# Designing a minibinder against a MoaD/ThiS family protein

The target is a MoaD/ThiS family protein from Thermanaeromonas, possibly a single domain of it. The binder is a helical miniprotein of 68 residues.

Target sequence: MSTLKVDVRLYATLSKYSPAGGESRSFTMEVERGTTLAQLYEILRIPPGEIKQAFINGRRVEEDYVLQDKDEIGVFPPVAGG

Starting binder sequence: SLEEAENAIAEKYKKRLMRMIKLIDRIAVKLGISEKDTERLRRAAMRAIMAAQDKELDAAKEAYKKAQ

Co-folded model of the target and the binder:
């Protein structure tokens, strides 16, 4: 297949980058096979300078990670909140 | 504020996820659990923690709404 479906959750301040403008922190996306996490961020319009940490399927991943079909992605802001 | 509550909740569950994954990895080495089974445990732990986080976030929104 040329496209994949991934489940995305953007937490805290990152939820403003969801397709519904923060109405939903959780959504499904279709991406082309070979799409990296960095490219996913570009599609969502998350700035490269935005500090974030991603976990996919229970593993911490870097931005060069190549997405796989049905990946479960959680993206968190930095640890120090205040 | 709701934003402050959401940030605190996200930080709490991120730390919890990191600790749980570390524990799973340590147990997998100790007991000789296959990488395939370890991955299944990591996915299950992540699902459980994110479900708990979502529940707490929804509760925080309800509490904030009632305080308005």
């Amino acid at each position: 297949m040329s496209t994949l479906k991934v489940d995305v959750r953007l937490y805290a301040t990152l939820s403003k980058y969801s397709p519904a403008g923060g109405e939903s922190r959780s959504f499904t996306m279709e991406v082309e096979r070979g799409t990296t996490l960095a490219q996913l961020y570009e599609i969502l319009r998350i700035p490269p300078g935005e500090i974030k940490q991603a976990f996919i399927n229970g593993r911490r991943v870097e931005e060069d990670y190549v997405l796989q079909d049905k990946d479960e992605i959680g993206v968190f802001p930095p640890v120090a909140g205040g | 504020s709701l934003e402050e509550a959401e940030n605190a909740i996200a930080e709490k569950y991120k730390k919890r996820l990191m600790r749980m994954i570390k524990l799973i990895d340590r147990i997998a080495v100790k007991l000789g659990i296959s990488e395939k089974d370890t991955e299944r445990l990591r996915r299950a732990a992540m699902r459980a923690i994110m479900a708990a986080q979502d529940k707490e976030l929804d509760a925080a929104k309800e509490a904030y709404k009632k305080a308005q």

The target's site centers on strands carrying Phe55, Gly74 and Phe76. Around them lie Arg9, Glu72 and loops bearing Tyr11, Arg25, Asn57 and Gly58. All structures and binding effects here are computed predictions, not measurements.

## Glu11 to Lys and Arg43 to Glu

The binder's Glu11 touches target Val79, while its Arg43 hydrogen-bonds to target Asn57 and forms a salt bridge with Glu72. Is reversing both charges expected to enhance or reduce affinity?

Prediction: Expected to reduce it greatly. The variant has no reliable modeled pose. Repulsion between the new Glu43 and target Glu72 is plausible, though either change could be responsible. The starting design stays.

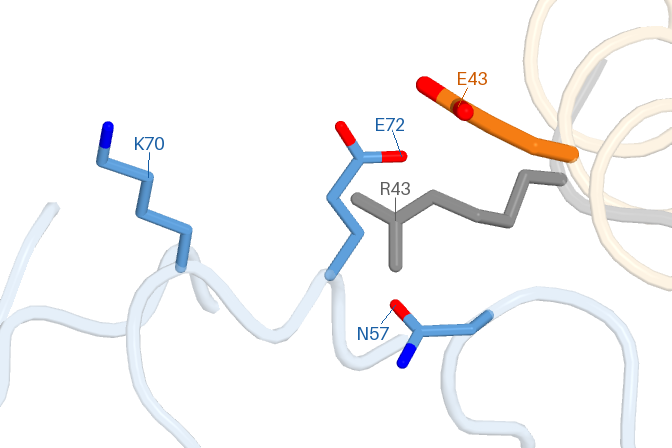
Arg43 to Glu, laid onto the earlier design's pose near target Asn57, Lys70 and Glu72, with the old side chain gray, the new one orange and target residues blue. In every panel, a dashed line is a polar contact in that particular model; some don't hold up in repeat predictions, and the text doesn't count them.

## Lys14 to Arg

The binder's Lys14, in the first helix, rests on target Phe55 and Phe76 and hydrogen-bonds to Gln53 and the Pro77 backbone. True or false: the Arg variant is predicted to bind less tightly than the best design so far.

Prediction: False; modeled binding is roughly equal. Arginine keeps both aromatic contacts, which may explain the tie, but lacks the hydrogen bonds and approaches the target's positive Lys52. Lysine stays.

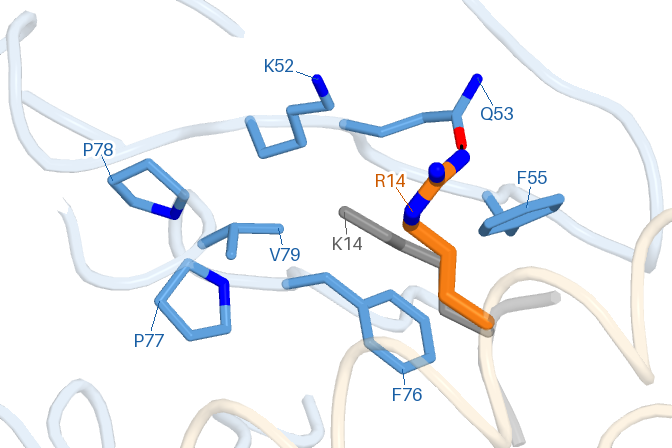
Lys14 to Arg beside target Lys52, Gln53, Phe55 and Phe76.

## Met46 to Leu and Leu57 to Phe

In the binder's second helix, Met46 lies against target Phe55, Asn57, Gly58 and Ile73, and Leu57 against Tyr11 and Arg25. Is a variant with Leu46 and Phe57 predicted to bind better or worse?

Prediction: Much worse, with no dependable pose. Branched leucine may fit poorly where flexible methionine lies, or phenylalanine may be too bulky. Both changes are dropped.

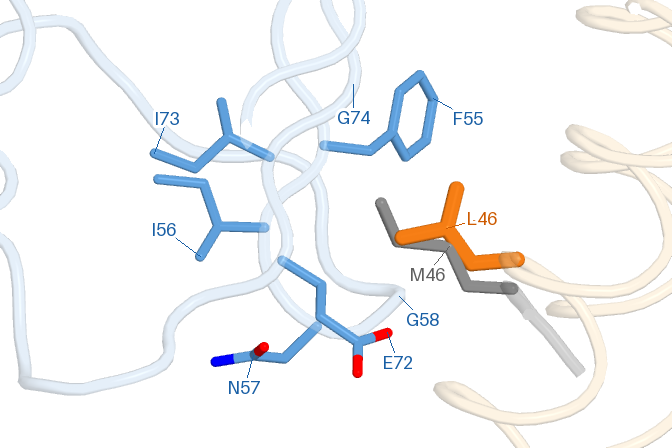
Met46 to Leu near target Phe55, Asn57, Gly58 and Ile73.

## Glu3 to Asp and Arg47 to Lys

The binder's Glu3 touches target Thr13, and its Arg47 both packs against and pairs with target Glu72. Should these charge-preserving changes raise or lower predicted affinity?

Prediction: They are expected to lower it. Asp3 still reaches Thr13, while Lys47 keeps the salt bridge but loses the packing. Arginine's broad, flat tip may matter, although the pair leaves that unproven. Neither is kept.

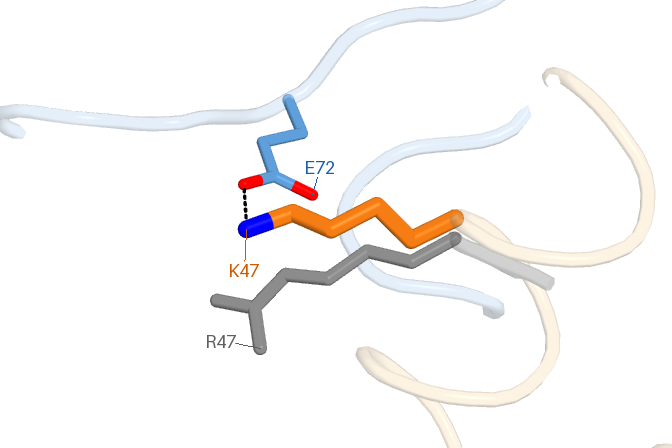
Arg47 to Lys beside target Glu72.

## Met18 to Leu and Met46 to Gln

Both binder methionines touch target Phe55, and Met46 also meets Asn57, Gly58 and Ile73. True or false: replacing them with Leu18 and Gln46 weakens predicted binding.

Prediction: False; modeled binding is tighter. Leu18 stays on Phe55, and Gln46 hydrogen-bonds to the backbone of target Phe55, Asn57, Gly58 and Glu72. An amide can satisfy exposed backbone groups as methionine cannot, a likely benefit, though Leu18 may contribute too. This becomes the best design so far.

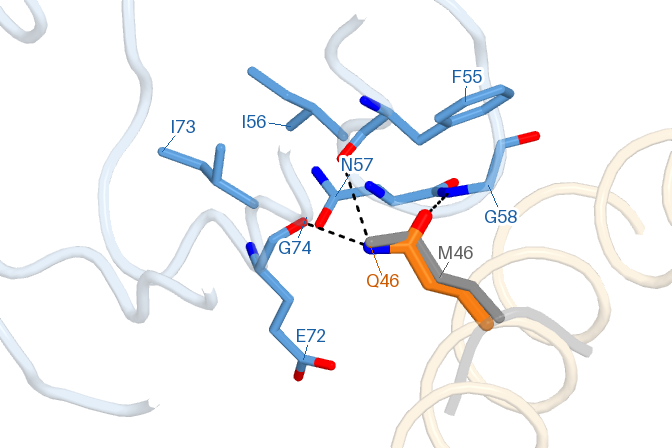
Met46 to Gln among target Phe55, Asn57, Gly58 and Glu72.

## Lys14 to Arg, with Leu18 and Gln46 present

The binder's Lys14 still contacts target Gln53, Phe55, Phe76 and Pro77. Is a variant with arginine here predicted to bind the target better or worse than the best design so far?

Prediction: Better; modeled binding improves. This time Arg14 hydrogen-bonds to target Gln53 while covering both phenylalanines, which may outweigh its closeness to Lys52 and the binder's Gln46 letting go of Phe55. The same change can evidently fare differently in new surroundings. Arg14 is carried forward.

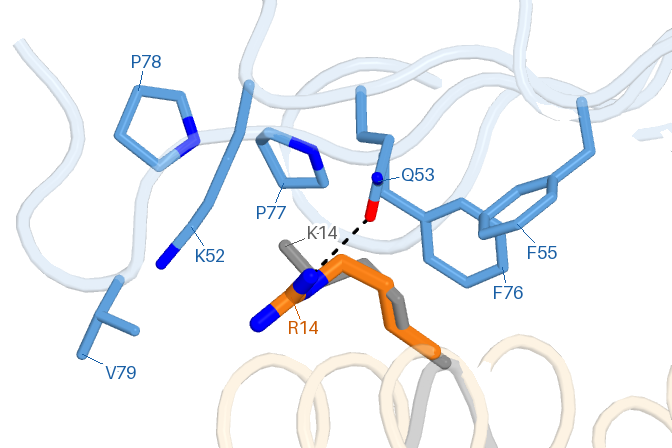
Lys14 to Arg with target Lys52, Gln53, Phe55 and Phe76.

## Met50 to Ala

The binder's Met50 spans target Arg9, Tyr11, Gly74 and Phe76. Is trimming it to alanine expected to enhance or reduce affinity?

Prediction: Expected to do neither. Ala50 reaches only Arg9 and Tyr11, but the binder's Asn7 gains a hydrogen bond to target Thr13 and its Ala10 meets Pro77. Gains and losses may cancel. Methionine stays.

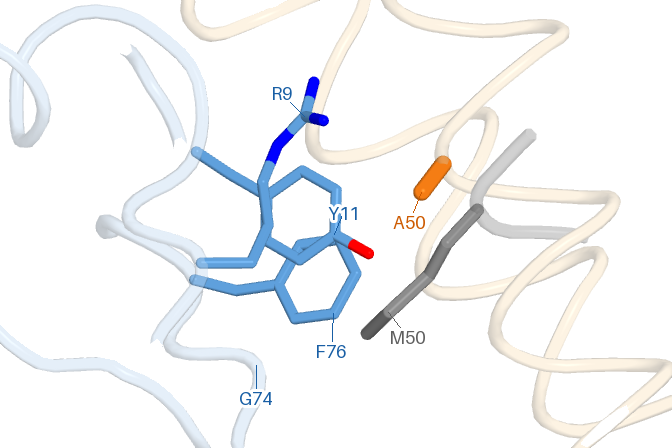
Met50 to Ala facing target Arg9, Tyr11, Gly74 and Phe76.

## Ala10 to Pro and Leu57 to Met

The binder's Ala10 only grazes target Tyr11, Ala12 and Phe76, while Leu57 rests on Tyr11 and Arg25. True or false: the variant with Pro10 and Met57 is predicted to bind less tightly.

Prediction: True; modeled binding weakens. Pro10 meets target Pro77, and Met57 trades leucine's partners for Ala12. Proline may strain the first helix, or the lost packing may be the cost. Both are discarded.

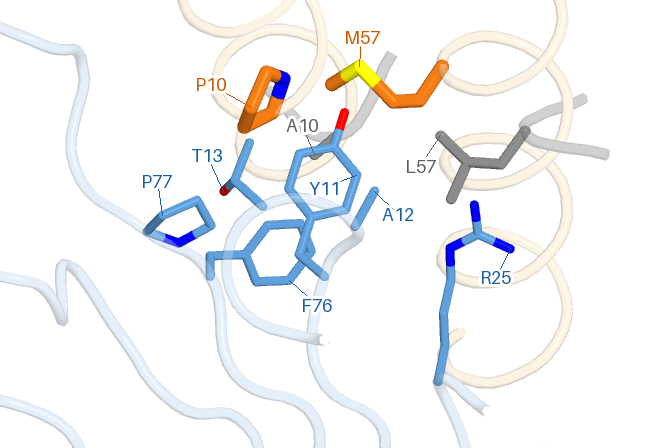
Ala10 to Pro and Leu57 to Met near target Tyr11, Ala12, Arg25 and Pro77.

## Ala10 to Trp and Gln53 to Ala

The binder's Ala10 has only glancing contacts, and its Gln53 leans on target Tyr11. Would a variant with Trp10 and Ala53 be expected to bind better or worse?

Prediction: Far worse in the model. Trp10 reaches target Tyr11, Ala12 and Arg25, while Ala53 makes no lasting contact. Binder Glu3 and Glu6 lose their hold on target Thr13 and Ala12, suggesting that the large ring displaces the first helix. Neither change is kept.

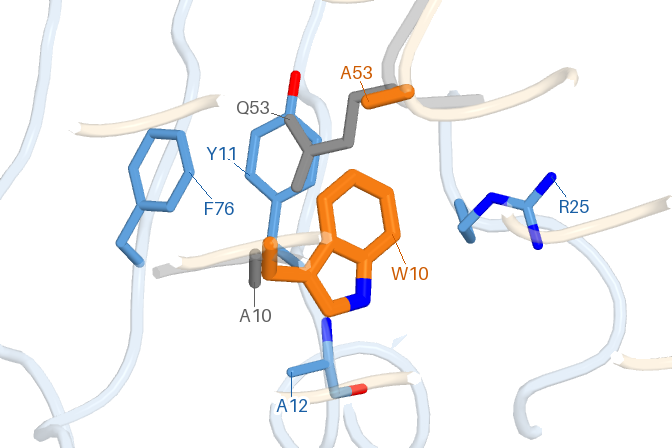
Ala10 to Trp and Gln53 to Ala near target Tyr11, Ala12 and Arg25.

## Arg14 to His and Arg43 to Gln

The binder's Arg14 contacts target Lys52, Gln53, Phe55 and Phe76, and its Arg43 holds Asn57 and Glu72. Are His14 and Gln43 together expected to strengthen or weaken binding?

Prediction: Expected to weaken it sharply, and no trustworthy pose emerges. Both replacements are shorter and largely uncharged, so contacts on both helices may fail together. The arginines stay.

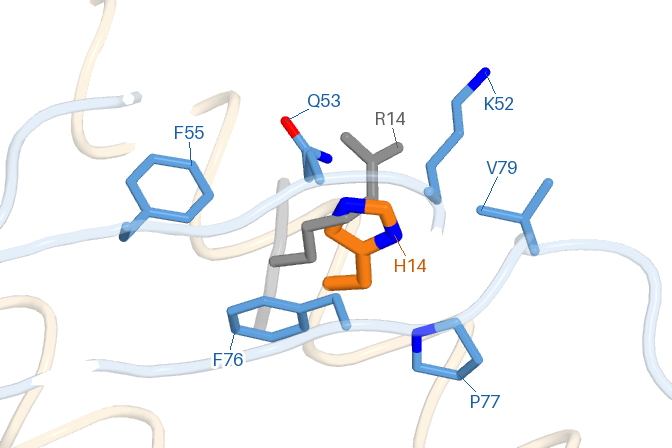
Arg14 to His near target Gln53, Phe55 and Phe76.

## Lys61 to Tyr

The binder's Lys61 sits near target Arg25, another positive charge. True or false: the Tyr variant is predicted to bind less tightly than the best design so far.

Prediction: True; modeled binding falls. Tyrosine removes the like-charge pairing but finds no stable partner. The contacts do not explain the loss, and lysine stays.

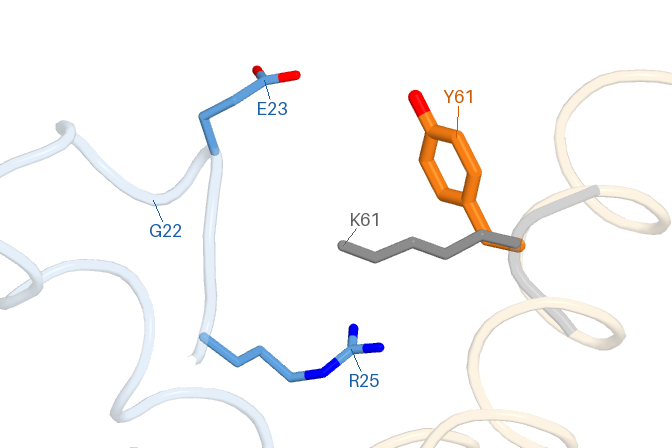
Lys61 to Tyr near target Gly22, Glu23 and Arg25.

## Glu3 to Asp and Met50 to Ala

The binder's Glu3 touches target Thr13, and Met50 covers Arg9, Tyr11, Gly74 and Phe76. With both side chains shortened, is the variant predicted to bind the target better or worse?

Prediction: Better; modeled binding rises. Asp3 keeps Thr13, Ala50 touches only Arg9, and the binder's Asn7 now hydrogen-bonds to both the side chain and backbone of Thr13. The binder may settle more snugly there. Ala50 alone makes little difference, so Asp3 or the combination seems to matter. Both are carried forward.

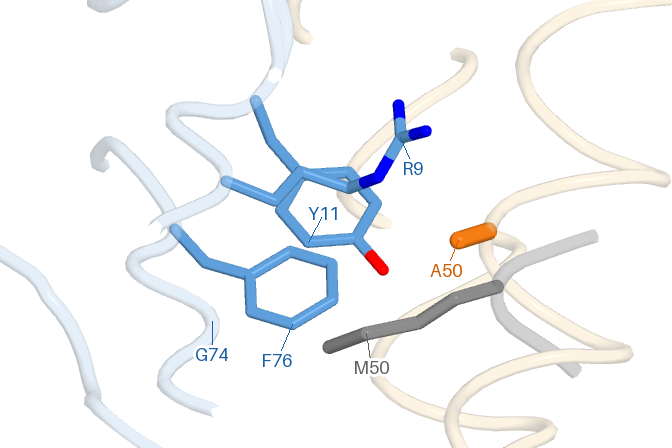
Met50 to Ala with target Arg9, Tyr11, Gly74 and Phe76.

## Ile21 to Leu

The binder's Ile21 sits against target Phe55 and Gly58. Is leucine expected to enhance or reduce affinity?

Prediction: Expected to do neither. Leucine keeps both contacts, so this spot appears to accept either hydrophobic shape. Isoleucine stays.

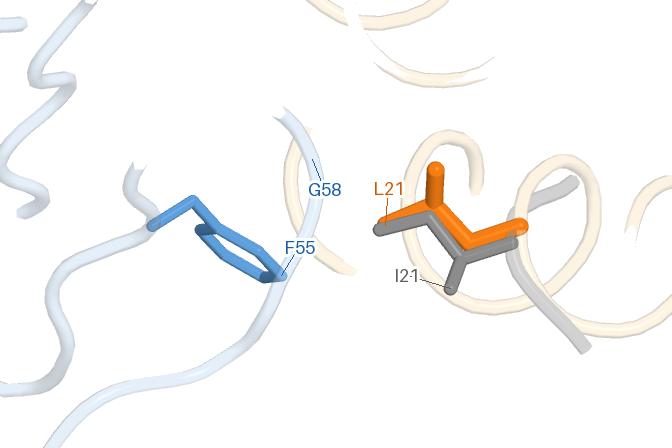
Ile21 to Leu beside target Phe55 and Gly58.

## Glu39 to Arg and Leu57 to Asn

The binder's Glu39 just brushes target Asn57, and its Leu57 lies along target Arg25. True or false: introducing Arg39 and Asn57 into the binder lowers predicted affinity.

Prediction: True; modeled binding declines. Arg39 remains marginal, the new asparagine hardly reaches Arg25, and the binder's Asp58 loses its salt bridge to that arginine. Leucine may help position Arg25, though the charge reversal could also hurt. Both changes are dropped.

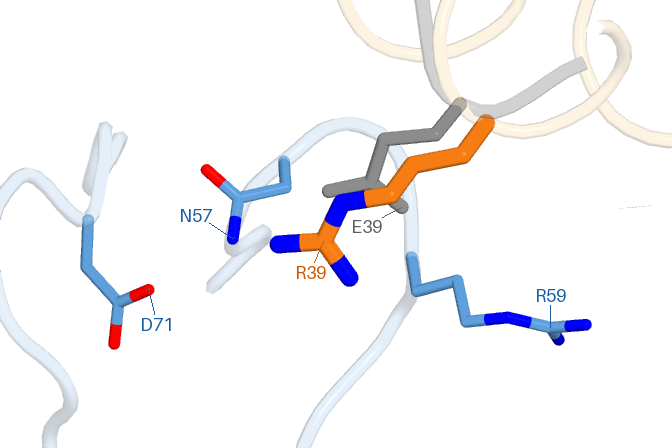
Glu39 to Arg near target Asn57, Arg59 and Asp71.

## Arg42 to Tyr and Arg43 to Ser

The binder's Arg42 rests on target Gly58 and the like-charged Arg59. Its Arg43 bonds with Asn57, Glu72 and the Lys70 backbone. Is a variant with Tyr42 and Ser43 predicted to bind better or worse?

Prediction: Much worse, without a credible pose. Serine is probably too short to replace Arg43's network, and tyrosine's effect cannot be separated. Both arginines remain.

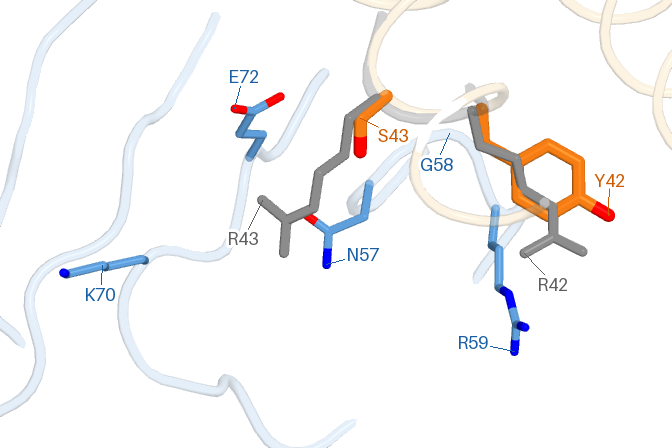
Arg42 to Tyr and Arg43 to Ser near target Asn57, Arg59, Lys70 and Glu72.

## Leu41 to Met and Gln53 to Ala

The binder's Leu41 has no persistent target contact, and its Gln53 touches target Tyr11. Are Met41 and Ala53 together expected to raise or lower affinity?

Prediction: Expected to raise it. Met41 stays off the target, Ala53 retains Tyr11, and the binder's Ala50 backbone gains a hydrogen bond to that tyrosine. Binder Ala10 and Leu17 also gain target Pro77 and Phe76, respectively. A smaller residue may allow a closer approach, or Met41 may adjust the binder's own packing. Both are kept.

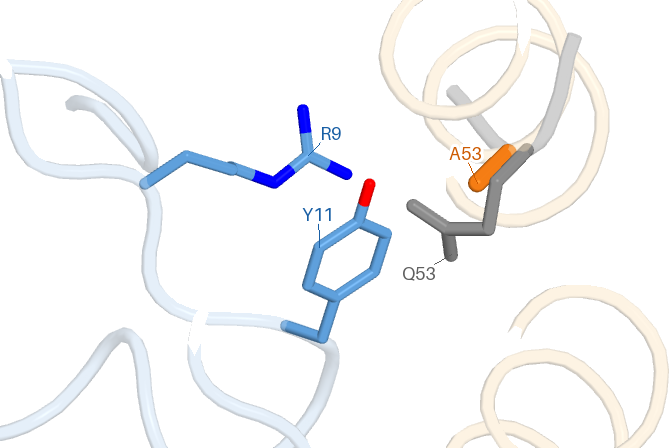
Gln53 to Ala beside target Arg9 and Tyr11.

## Arg43 to Tyr

The binder's Arg43 links target Asn57, Lys70 and Glu72. True or false: the Tyr variant is predicted to bind less tightly.

Prediction: True; modeled binding is weaker. Tyrosine touches Asn57 but loses the hydrogen bonds and salt bridge. This lone change supports the inference that arginine's charge and hydrogen bonding matter here. Arg43 stays.

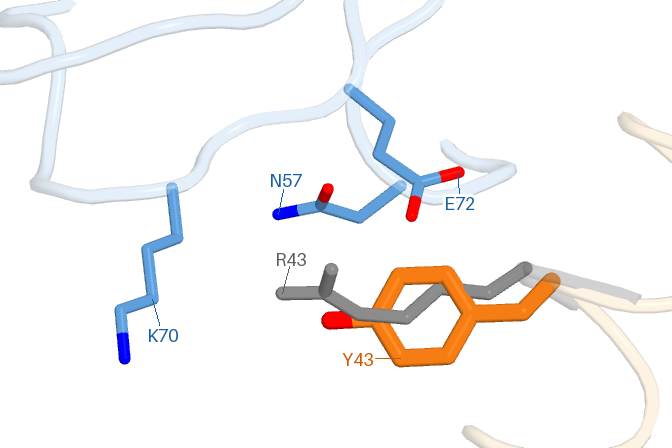
Arg43 to Tyr near target Asn57, Lys70 and Glu72.

## Asn7 to Arg and Gln46 to Tyr

The binder's Asn7 hydrogen-bonds to target Thr13 and touches Pro77, while Gln46 bonds to the Gly58 and Glu72 backbone. Is a variant with Arg7 and Tyr46 expected to bind better or worse?

Prediction: Worse; modeled binding drops. Arg7 merely touches Thr13. Tyr46 meets target Glu72 and Gly74 and bonds to the Ile73 backbone, but binder Leu17 and Ile21 lose target Phe76 and Phe55, respectively. The larger side chains may push the partners apart. Neither is kept.

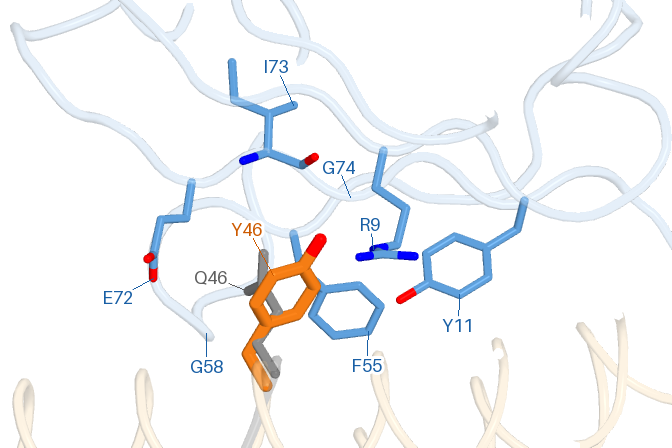
Gln46 to Tyr among target Gly58, Glu72, Ile73 and Gly74.

## The final design

The best design overall carries Glu3 to Asp, Lys14 to Arg, Met18 to Leu, Leu41 to Met, Met46 to Gln, Met50 to Ala and Gln53 to Ala. It is predicted to bind far better than the start, with a confidently modeled interface.

Final binder sequence: SLDEAENAIAEKYRKRLLRMIKLIDRIAVKLGISEKDTERMRRAAQRAIAAAADKELDAAKEAYKKAQ

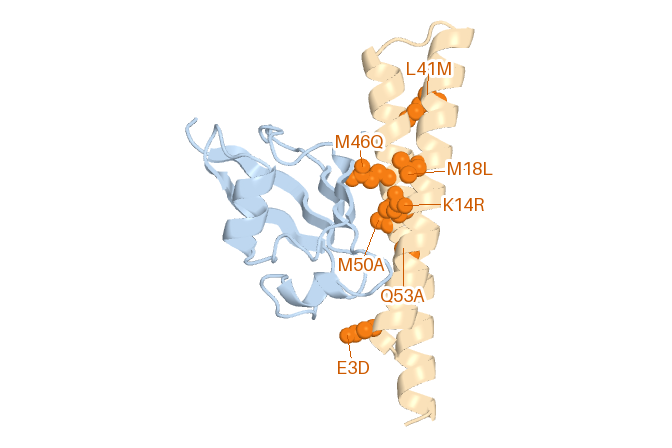
The final complex, with the target pale blue, the binder pale orange and side chains that differ from the start as orange spheres.

## What this target wants from a binder

The predictions favor covering the target's Phe55 and Phe76 with aliphatic residues at binder positions 17, 18 and 21, plus an Arg14 that also bonds to target Gln53. They favor hydrogen-bonding amides at binder positions 46 and 7, facing exposed target backbone and Thr13. Alanines at binder positions 50 and 53 suit target Arg9 and Tyr11, at least alongside their companion changes.

The favored charges are complementary: binder Arg43 and Arg47 face target Glu72, while binder Asp54 and Asp58, neither varied here, face the target's Arg9 and Arg25 patch, with binder Leu57 alongside.

Above all, the predictions argue against replacing binder Arg43. On evidence from paired changes, they also discourage proline or tryptophan at binder position 10, leucine or tyrosine at 46, and giving up Leu57. Removing a nearby like charge, as at binder Lys61, does not guarantee a predicted gain.